The target is a C_GCAxxG_C_C family protein from the Asgard group.

Target sequence: MSDSSKNTCAARELMNGMKASCSQAIFATFGPYMGEKRVDVETCMKIASAFSGGINLTGNVCGALTGALMAIGLEFGDGNPMNPKVAEISTRLLEEFKAINGSILCQDLIQYDGAGTEVDLMKAFENGAFDKCLKYVEDVSRLLTTYIE

Starting binder: GEDIDDPEFLKEAYEIFLEEMGDNVKHQLPNITDEKLEELFLAMVRAEFDDEIIERRAKKEGMSKEEIYDQSQYRRFLKRILKRVKEKRKKQ

Structure prediction before any mutation:
Amino acid sequence: MSDSSKNTCAARELMNGMKASCSQAIFATFGPYMGEKRVDVETCMKIASAFSGGINLTGNVCGALTGALMAIGLEFGDGNPMNPKVAEISTRLLEEFKAINGSILCQDLIQYDGAGTEVDLMKAFENGAFDKCLKYVEDVSRLLTTYIE
Amino acid sequence: GEDIDDPEFLKEAYEIFLEEMGDNVKHQLPNITDEKLEELFLAMVRAEFDDEIIERRAKKEGMSKEEIYDQSQYRRFLKRILKRVKEKRKKQ
């Protein structure tokens, strides 16, 4: 039994406790176990910090996905910009997530077009815009686990 | 509950929220006023503890209230903030 199933719960718990953003939760949970030259948790938190809110609050690609793409790079990458394994796994993650959840963009997933500005966050909270973010983190964690096994 | 209807209780909760998260929020929202930050905190509390709002979210998502509680990334944090106010009042 691999430790990968424990990482699915761990990423959710980091975010659920407000200890990490979605991108930080995924990358700090999976990244330290990826590849031969391990990256520590603190470094993962630093690297992933700009990707929350769909890339720095702009509503672009979901932070759970960007966190996973960084982990995929660590596990399968060799530094070659044309690495076919990285491209294959990354494409599969994005396509499978989109099939489950309908979009890869934070703004679509939360159905709220003000990400990245001082938008009406009060209304976003009251309308439950963020209610599925833990689900998205779990979905990405589960998918990532299947790719590294 | 009745604690979330008490303005003085909520003010104490907001002060604890500021202690724990204020710098992080102001870093990400540098133009936010103290008044708007408090309004945001109160909206978060209502979203997680006001039954009418929770029922509306549950209906919108096709979920039970318990599922909304389990899916909310903020509820556990906010419960801890509110608990700290209650514990602080017992020590007085």

Every structure and binding outcome here is computed, with no experimental measurement behind it.

Does Q71N/R76N leave binding unchanged? No, predicted binding goes up, and this becomes the working design. In the binder's fifth helix, Asn76 trades arginine's salt bridge with target Glu13 for a hydrogen bond to Asn16. Asn71 loses a hydrogen bond to the target's Lys135 backbone, while binder Gln73 and Phe77 gain contact with target Gly17. Shorter side chains may let this helix settle closer.

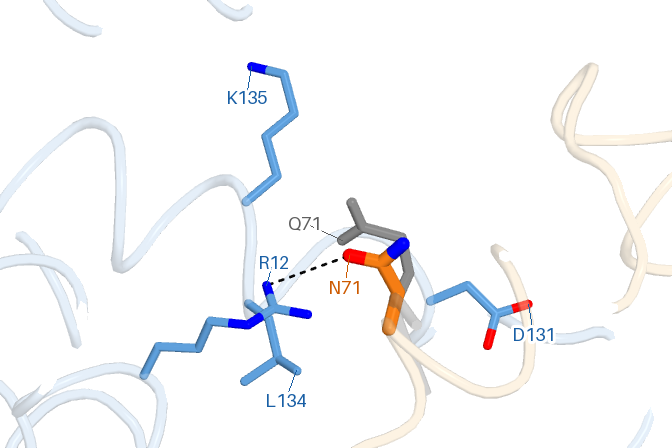
Q71N near target Arg12, Asp131, Leu134 and Lys135, with the old side chain gray, the new one orange and target residues blue. These views use one predicted model apiece and draw its polar contacts as dashes; the text follows the consensus of the predictions, so the two can differ.

What would you expect from A43L/D70S? Expect weaker binding, with no reliable bound structure. Ala43, in the binder's second helix, sits against target Met122, where leucine may not fit. Asp70 bonds to target Arg12 through its backbone, which serine could also do, though neither change is tested alone.

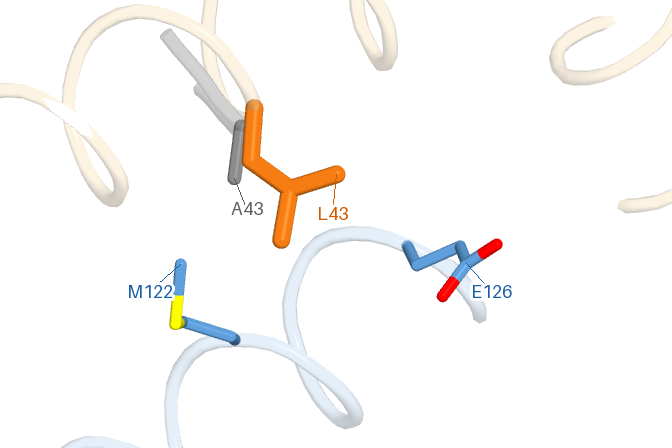
A43L beside target Met122 and Glu126.

Would E39L/I53H bind less well than the working design? Yes, the model says so. Leu39 touches target Met122 much as glutamate does. In the third helix, His53 replaces isoleucine's packing against target Glu126 with a hydrogen bond to its backbone, possibly a poor trade for a snug nonpolar contact.

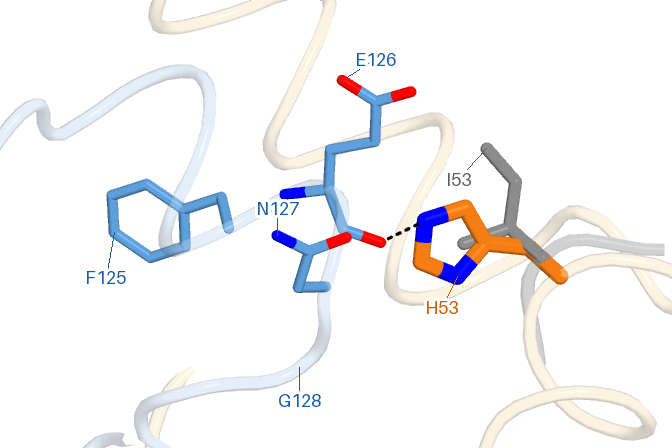
I53H near target Phe125, Glu126, Asn127 and Gly128.

Does L29F/E61S/Y74R leave binding where it is? No, predicted binding rises, and all three changes are kept. In a binder loop, Phe29 extends leucine's contact with target Leu121 to Thr117 and Glu118. Arg74 still lies against target Met18, Phe125 and Phe130, as tyrosine does, and its charged tip adds a salt bridge to Asp131. These gains seem to outweigh the salt bridge to target Lys132 that Ser61 gives up.

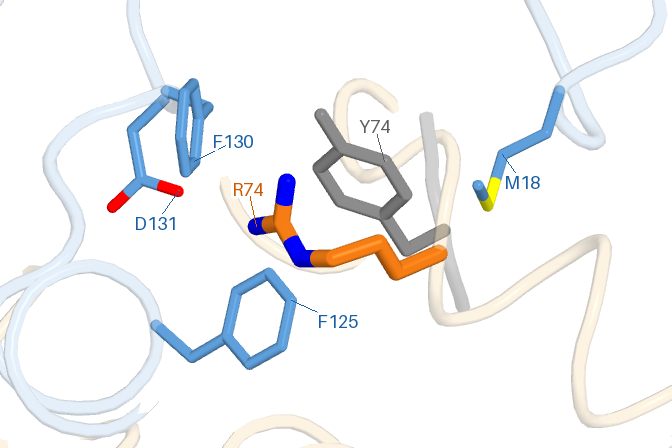
Y74R among target Met18, Phe125, Phe130 and Asp131.

What should happen with R56M/R57L? Expect much weaker binding, and no trustworthy placement of the binder. Both changes remove positive charge from the third helix, which faces the target's acidic Glu126 and Asp131. Arg56 only grazes Glu126 at this stage, but Arg57 lies against Gly128 and forms a salt bridge with Asp131 that leucine cannot make.

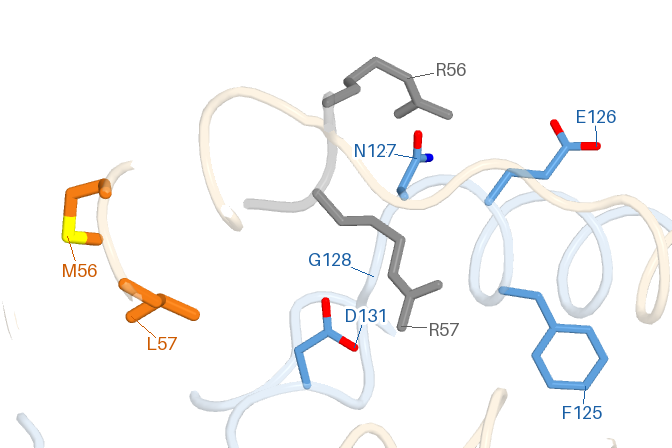
R56M/R57L laid onto the earlier design's pose, near target Phe125, Glu126, Asn127, Gly128 and Asp131.

Would F29Q/E39D bind less well than the working design? Yes, it is predicted to. Phe29 covers target Thr117, Glu118 and Leu121, whereas polar glutamine merely brushes Leu121. Asp39 makes closer contact with target Met122, apparently too little to make up for the missing ring.

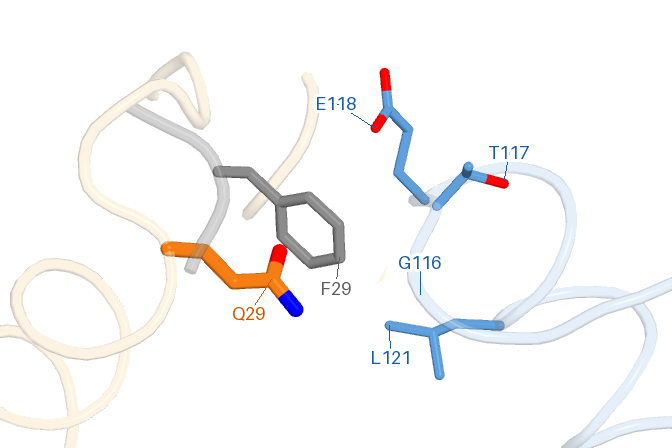
F29Q near target Gly116, Thr117, Glu118 and Leu121.

Does K36G/S61A leave binding unchanged? No, computed binding improves, and this is the new working design. Gly36, in the second helix, loses most of lysine's contact with target Glu118, and Ala61 only skims target Lys132, as serine does. Binder Gln73 gains contact with target Met18 but loses its backbone hydrogen bond to Gly17. These contacts do not explain the improvement.

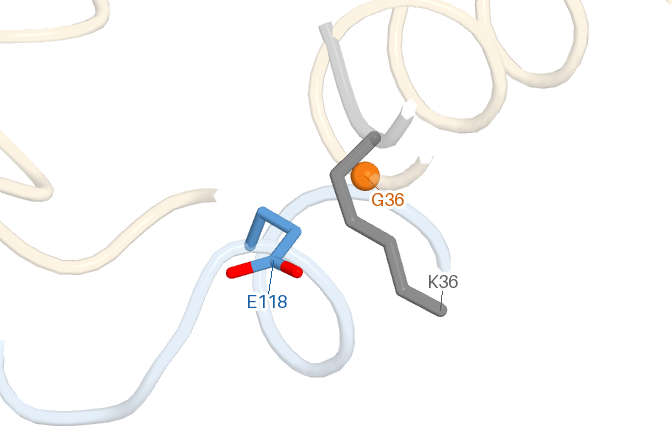
K36G beside target Glu118.

What would you expect from L40M/R80P? Expect far weaker binding. Binder Leu40 nestles among target Leu121, Met122 and Phe125, but methionine reaches only Leu121. Pro80 drops a faint contact with target Gly17 and may distort the fifth helix. Binder Phe29 also loses contacts, and Arg56 loses the salt bridge it now makes with target Glu126.

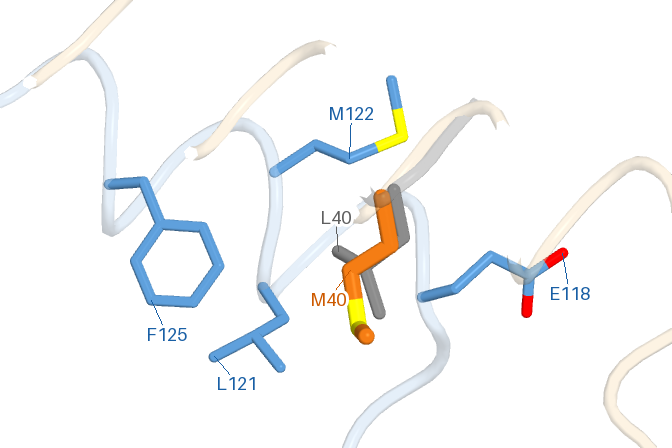
L40M among target Glu118, Leu121, Met122 and Phe125.

Would I32H/R74F bind less well than the working design? Yes, by prediction. Phe74 keeps the contacts with target Met18, Phe125 and Phe130 but cannot pair with Asp131. In the binder's loop, His32 loses isoleucine's contact with target Glu118, and nearby Gln28 and Phe29 lose contacts too. A loosened loop may be part of the cost.

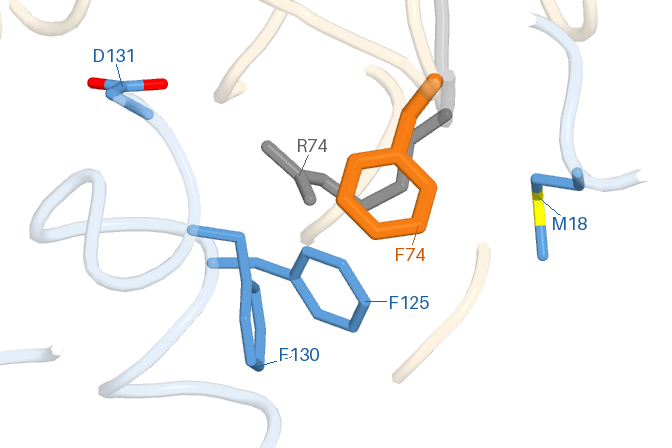
R74F among target Met18, Phe125, Phe130 and Asp131.

Does F29L/Q73R leave binding as it is? No, modelled binding goes down. Arg73 adds contact with target Asn16 and hydrogen bonds to the backbones of Gly17 and Ala20. However, Leu29 misses target Leu121, and binder Arg74 loses its salt bridge to Asp131. New bonds at one site need not repay losses elsewhere.

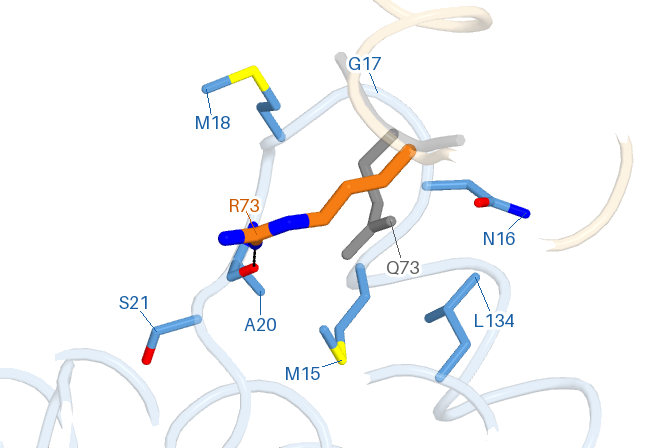
Q73R near target Met15, Asn16, Gly17, Met18, Ala20, Ser21 and Leu134.

What should A43I/A47L do? Expect much weaker binding. Both second-helix positions keep their target partners, Met122 and Phe125 respectively, and Leu47 also reaches Glu126. But binder Ile53 and Arg56 lose their hold on Glu126, suggesting that the extra bulk crowds the third helix out of position.

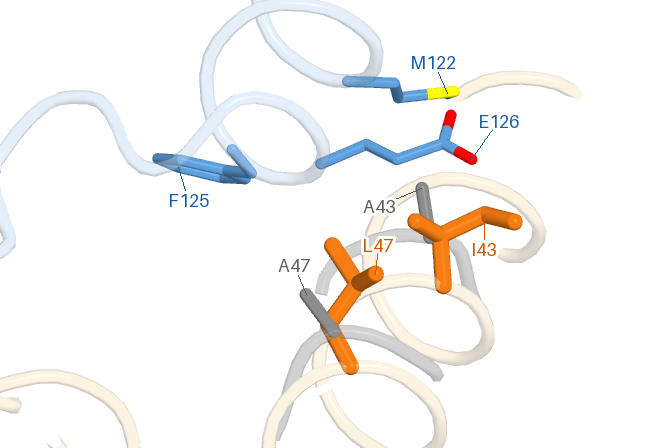
A43I/A47L against target Met122, Phe125 and Glu126.

Would L40S/A43V/I53N bind less well than the working design? Yes, far less well in the prediction, which finds no convincing complex. Small, polar serine is a poor match for the greasy target patch of Leu121, Met122 and Phe125. Valine adds bulk beside Met122, and asparagine replaces the nonpolar side chain against Glu126. Any of the three could contribute.

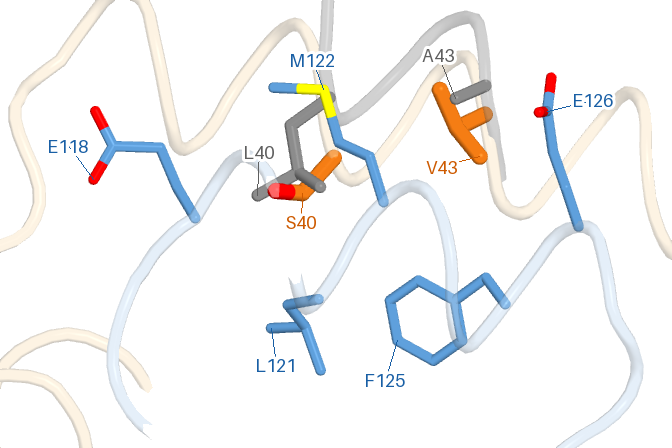
L40S/A43V near target Glu118, Leu121, Met122, Phe125 and Glu126.

Does R57K/N76Q/R80S leave binding unchanged? No, predicted binding falls sharply, and the binder's position becomes uncertain. Lysine keeps the charge at 57 but lacks arginine's broad, flat tip for engaging target Gly128 and Asp131. Glutamine may be too long to reproduce Asn76's hydrogen bond to target Asn16, while Arg80 has only a slight contact with Gly17 to lose.

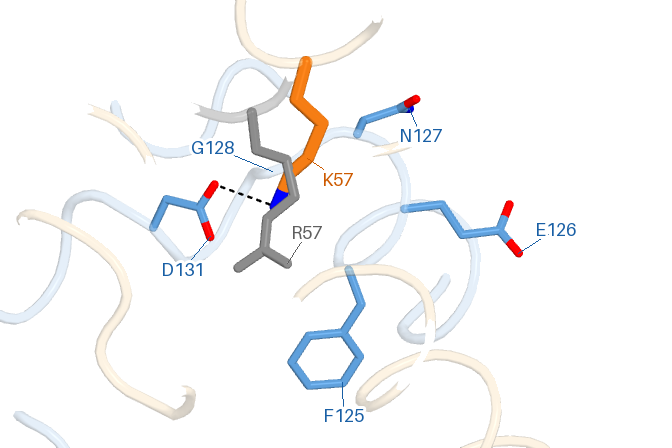
R57K near target Phe125, Glu126, Asn127, Gly128 and Asp131.

What would you expect from N24Y/Q28R? Expect stronger binding, and both changes join the working design. In the first helix, Arg28 keeps glutamine's contact with target Leu57 and reaches a hydrogen bond with Tyr112. Tyr24 lightly touches Leu57, where asparagine has no lasting contact. The longer side chains probably help by extending the edge of the interface.

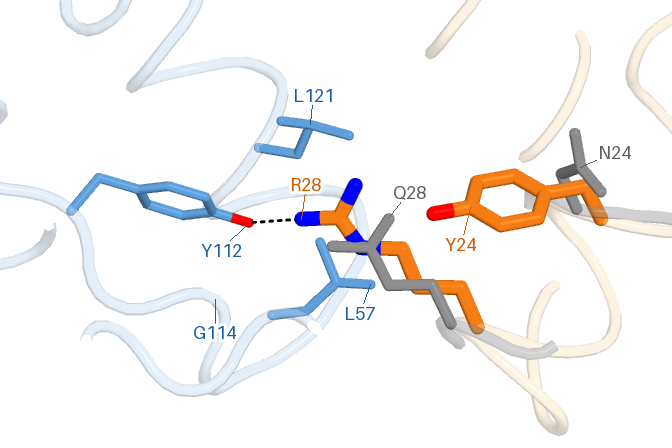
N24Y/Q28R near target Leu57, Tyr112, Gly114 and Leu121.

Would A43K/R56K bind less well than the working design? Yes, the computed loss is large. Lys43 still touches target Met122, but puts a long, charged side chain where alanine seems to fit closely. Lys56 loses arginine's salt bridge to target Glu126 and only brushes Asn127, so keeping the charge does not preserve the pairing.

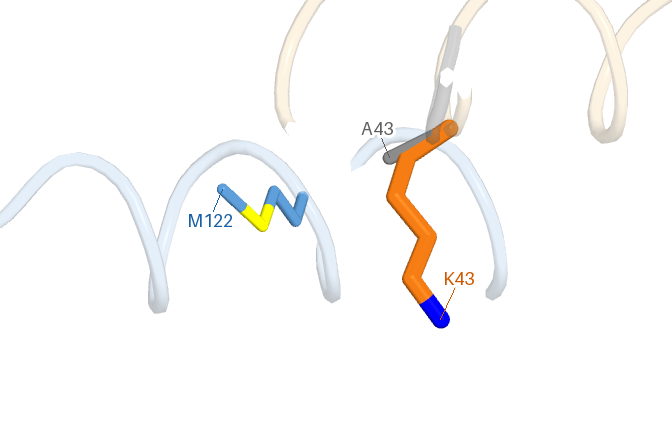
A43K beside target Met122.

Does I68L/Q73P/R74M leave binding unchanged? Yes, it is predicted to be about the same, so the working design stays. Leu68, in the fourth helix, keeps its contact with target Asp131. Met74 holds on to target Met18 and Phe125 but loses Phe130 and the Asp131 salt bridge. Pro73 swaps Met18 for Leu134 and bonds backbone to backbone with Gly17, while binder Arg56 gains a hydrogen bond to the Glu126 backbone. Gains and losses may cancel.

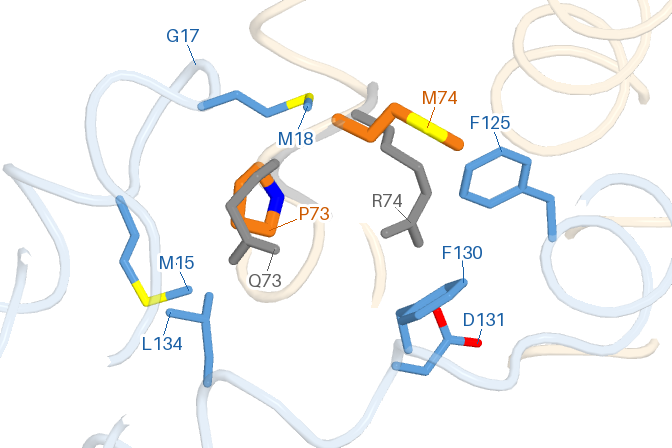
Q73P/R74M near target Met15, Gly17, Met18, Phe125, Phe130, Asp131 and Leu134.

What should happen with E39I/Q73H? Expect weaker binding. Ile39 meets target Met122 more fully than glutamate does, and His73 adds Asn16 to glutamine's contacts with Met15 and Met18. The contacts alone do not account for the decline.

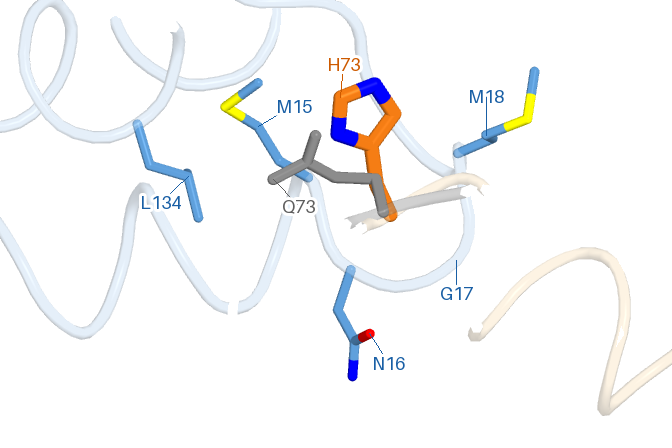
Q73H near target Met15, Asn16, Gly17, Met18 and Leu134.

The best design overall carries N24Y/Q28R/L29F/K36G/E61A/Q71N/Y74R/R76N. It is predicted to bind far better than the starting binder, with a confidently modelled interface.

Final binder: GEDIDDPEFLKEAYEIFLEEMGDYVKHRFPNITDEGLEELFLAMVRAEFDDEIIERRAKKAGMSKEEIYDNSQRRNFLKRILKRVKEKRKKQ

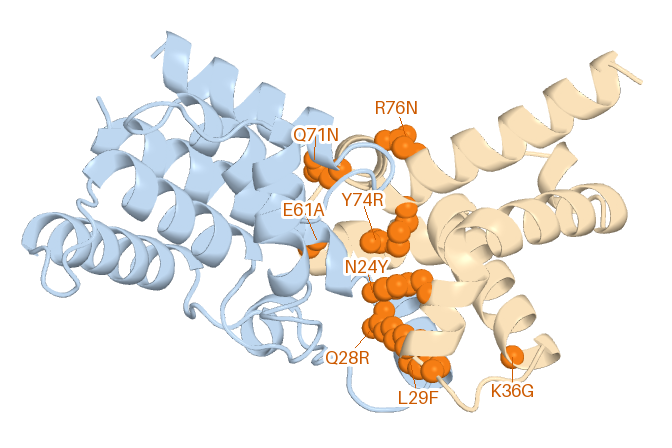
The final complex, with the target pale blue, the binder pale orange and side chains that differ from the start as orange spheres.

Because every variant combines changes, the lessons for single positions are inferences. At the center, the predictions favor a close nonpolar fit to target Leu121, Met122 and Phe125, supplied by binder Leu40, Met44 and the small Ala43 and Ala47. Beside it, they favor Phe29 and Ile32 over the target's Thr117 to Leu121 stretch, and Ile53 against Glu126.

Around this core, they favor binder arginines at 56 and 57 for target Glu126 and Asp131, and at 28 for Tyr112. Position 74 suits a long side chain lying across target Met18 and Phe125; arginine also reaches Asp131, though that salt bridge appears dispensable if other contacts compensate. Short asparagines at binder 71 and 76 suit target Arg12 and Asn16.

The predictions argue against enlarging Ala43, replacing Leu40, giving up the ring of Phe29, or exchanging Arg56 or Arg57, even for lysine. Extra contacts at binder 39 and 73 bring no predicted gain in the combinations tried.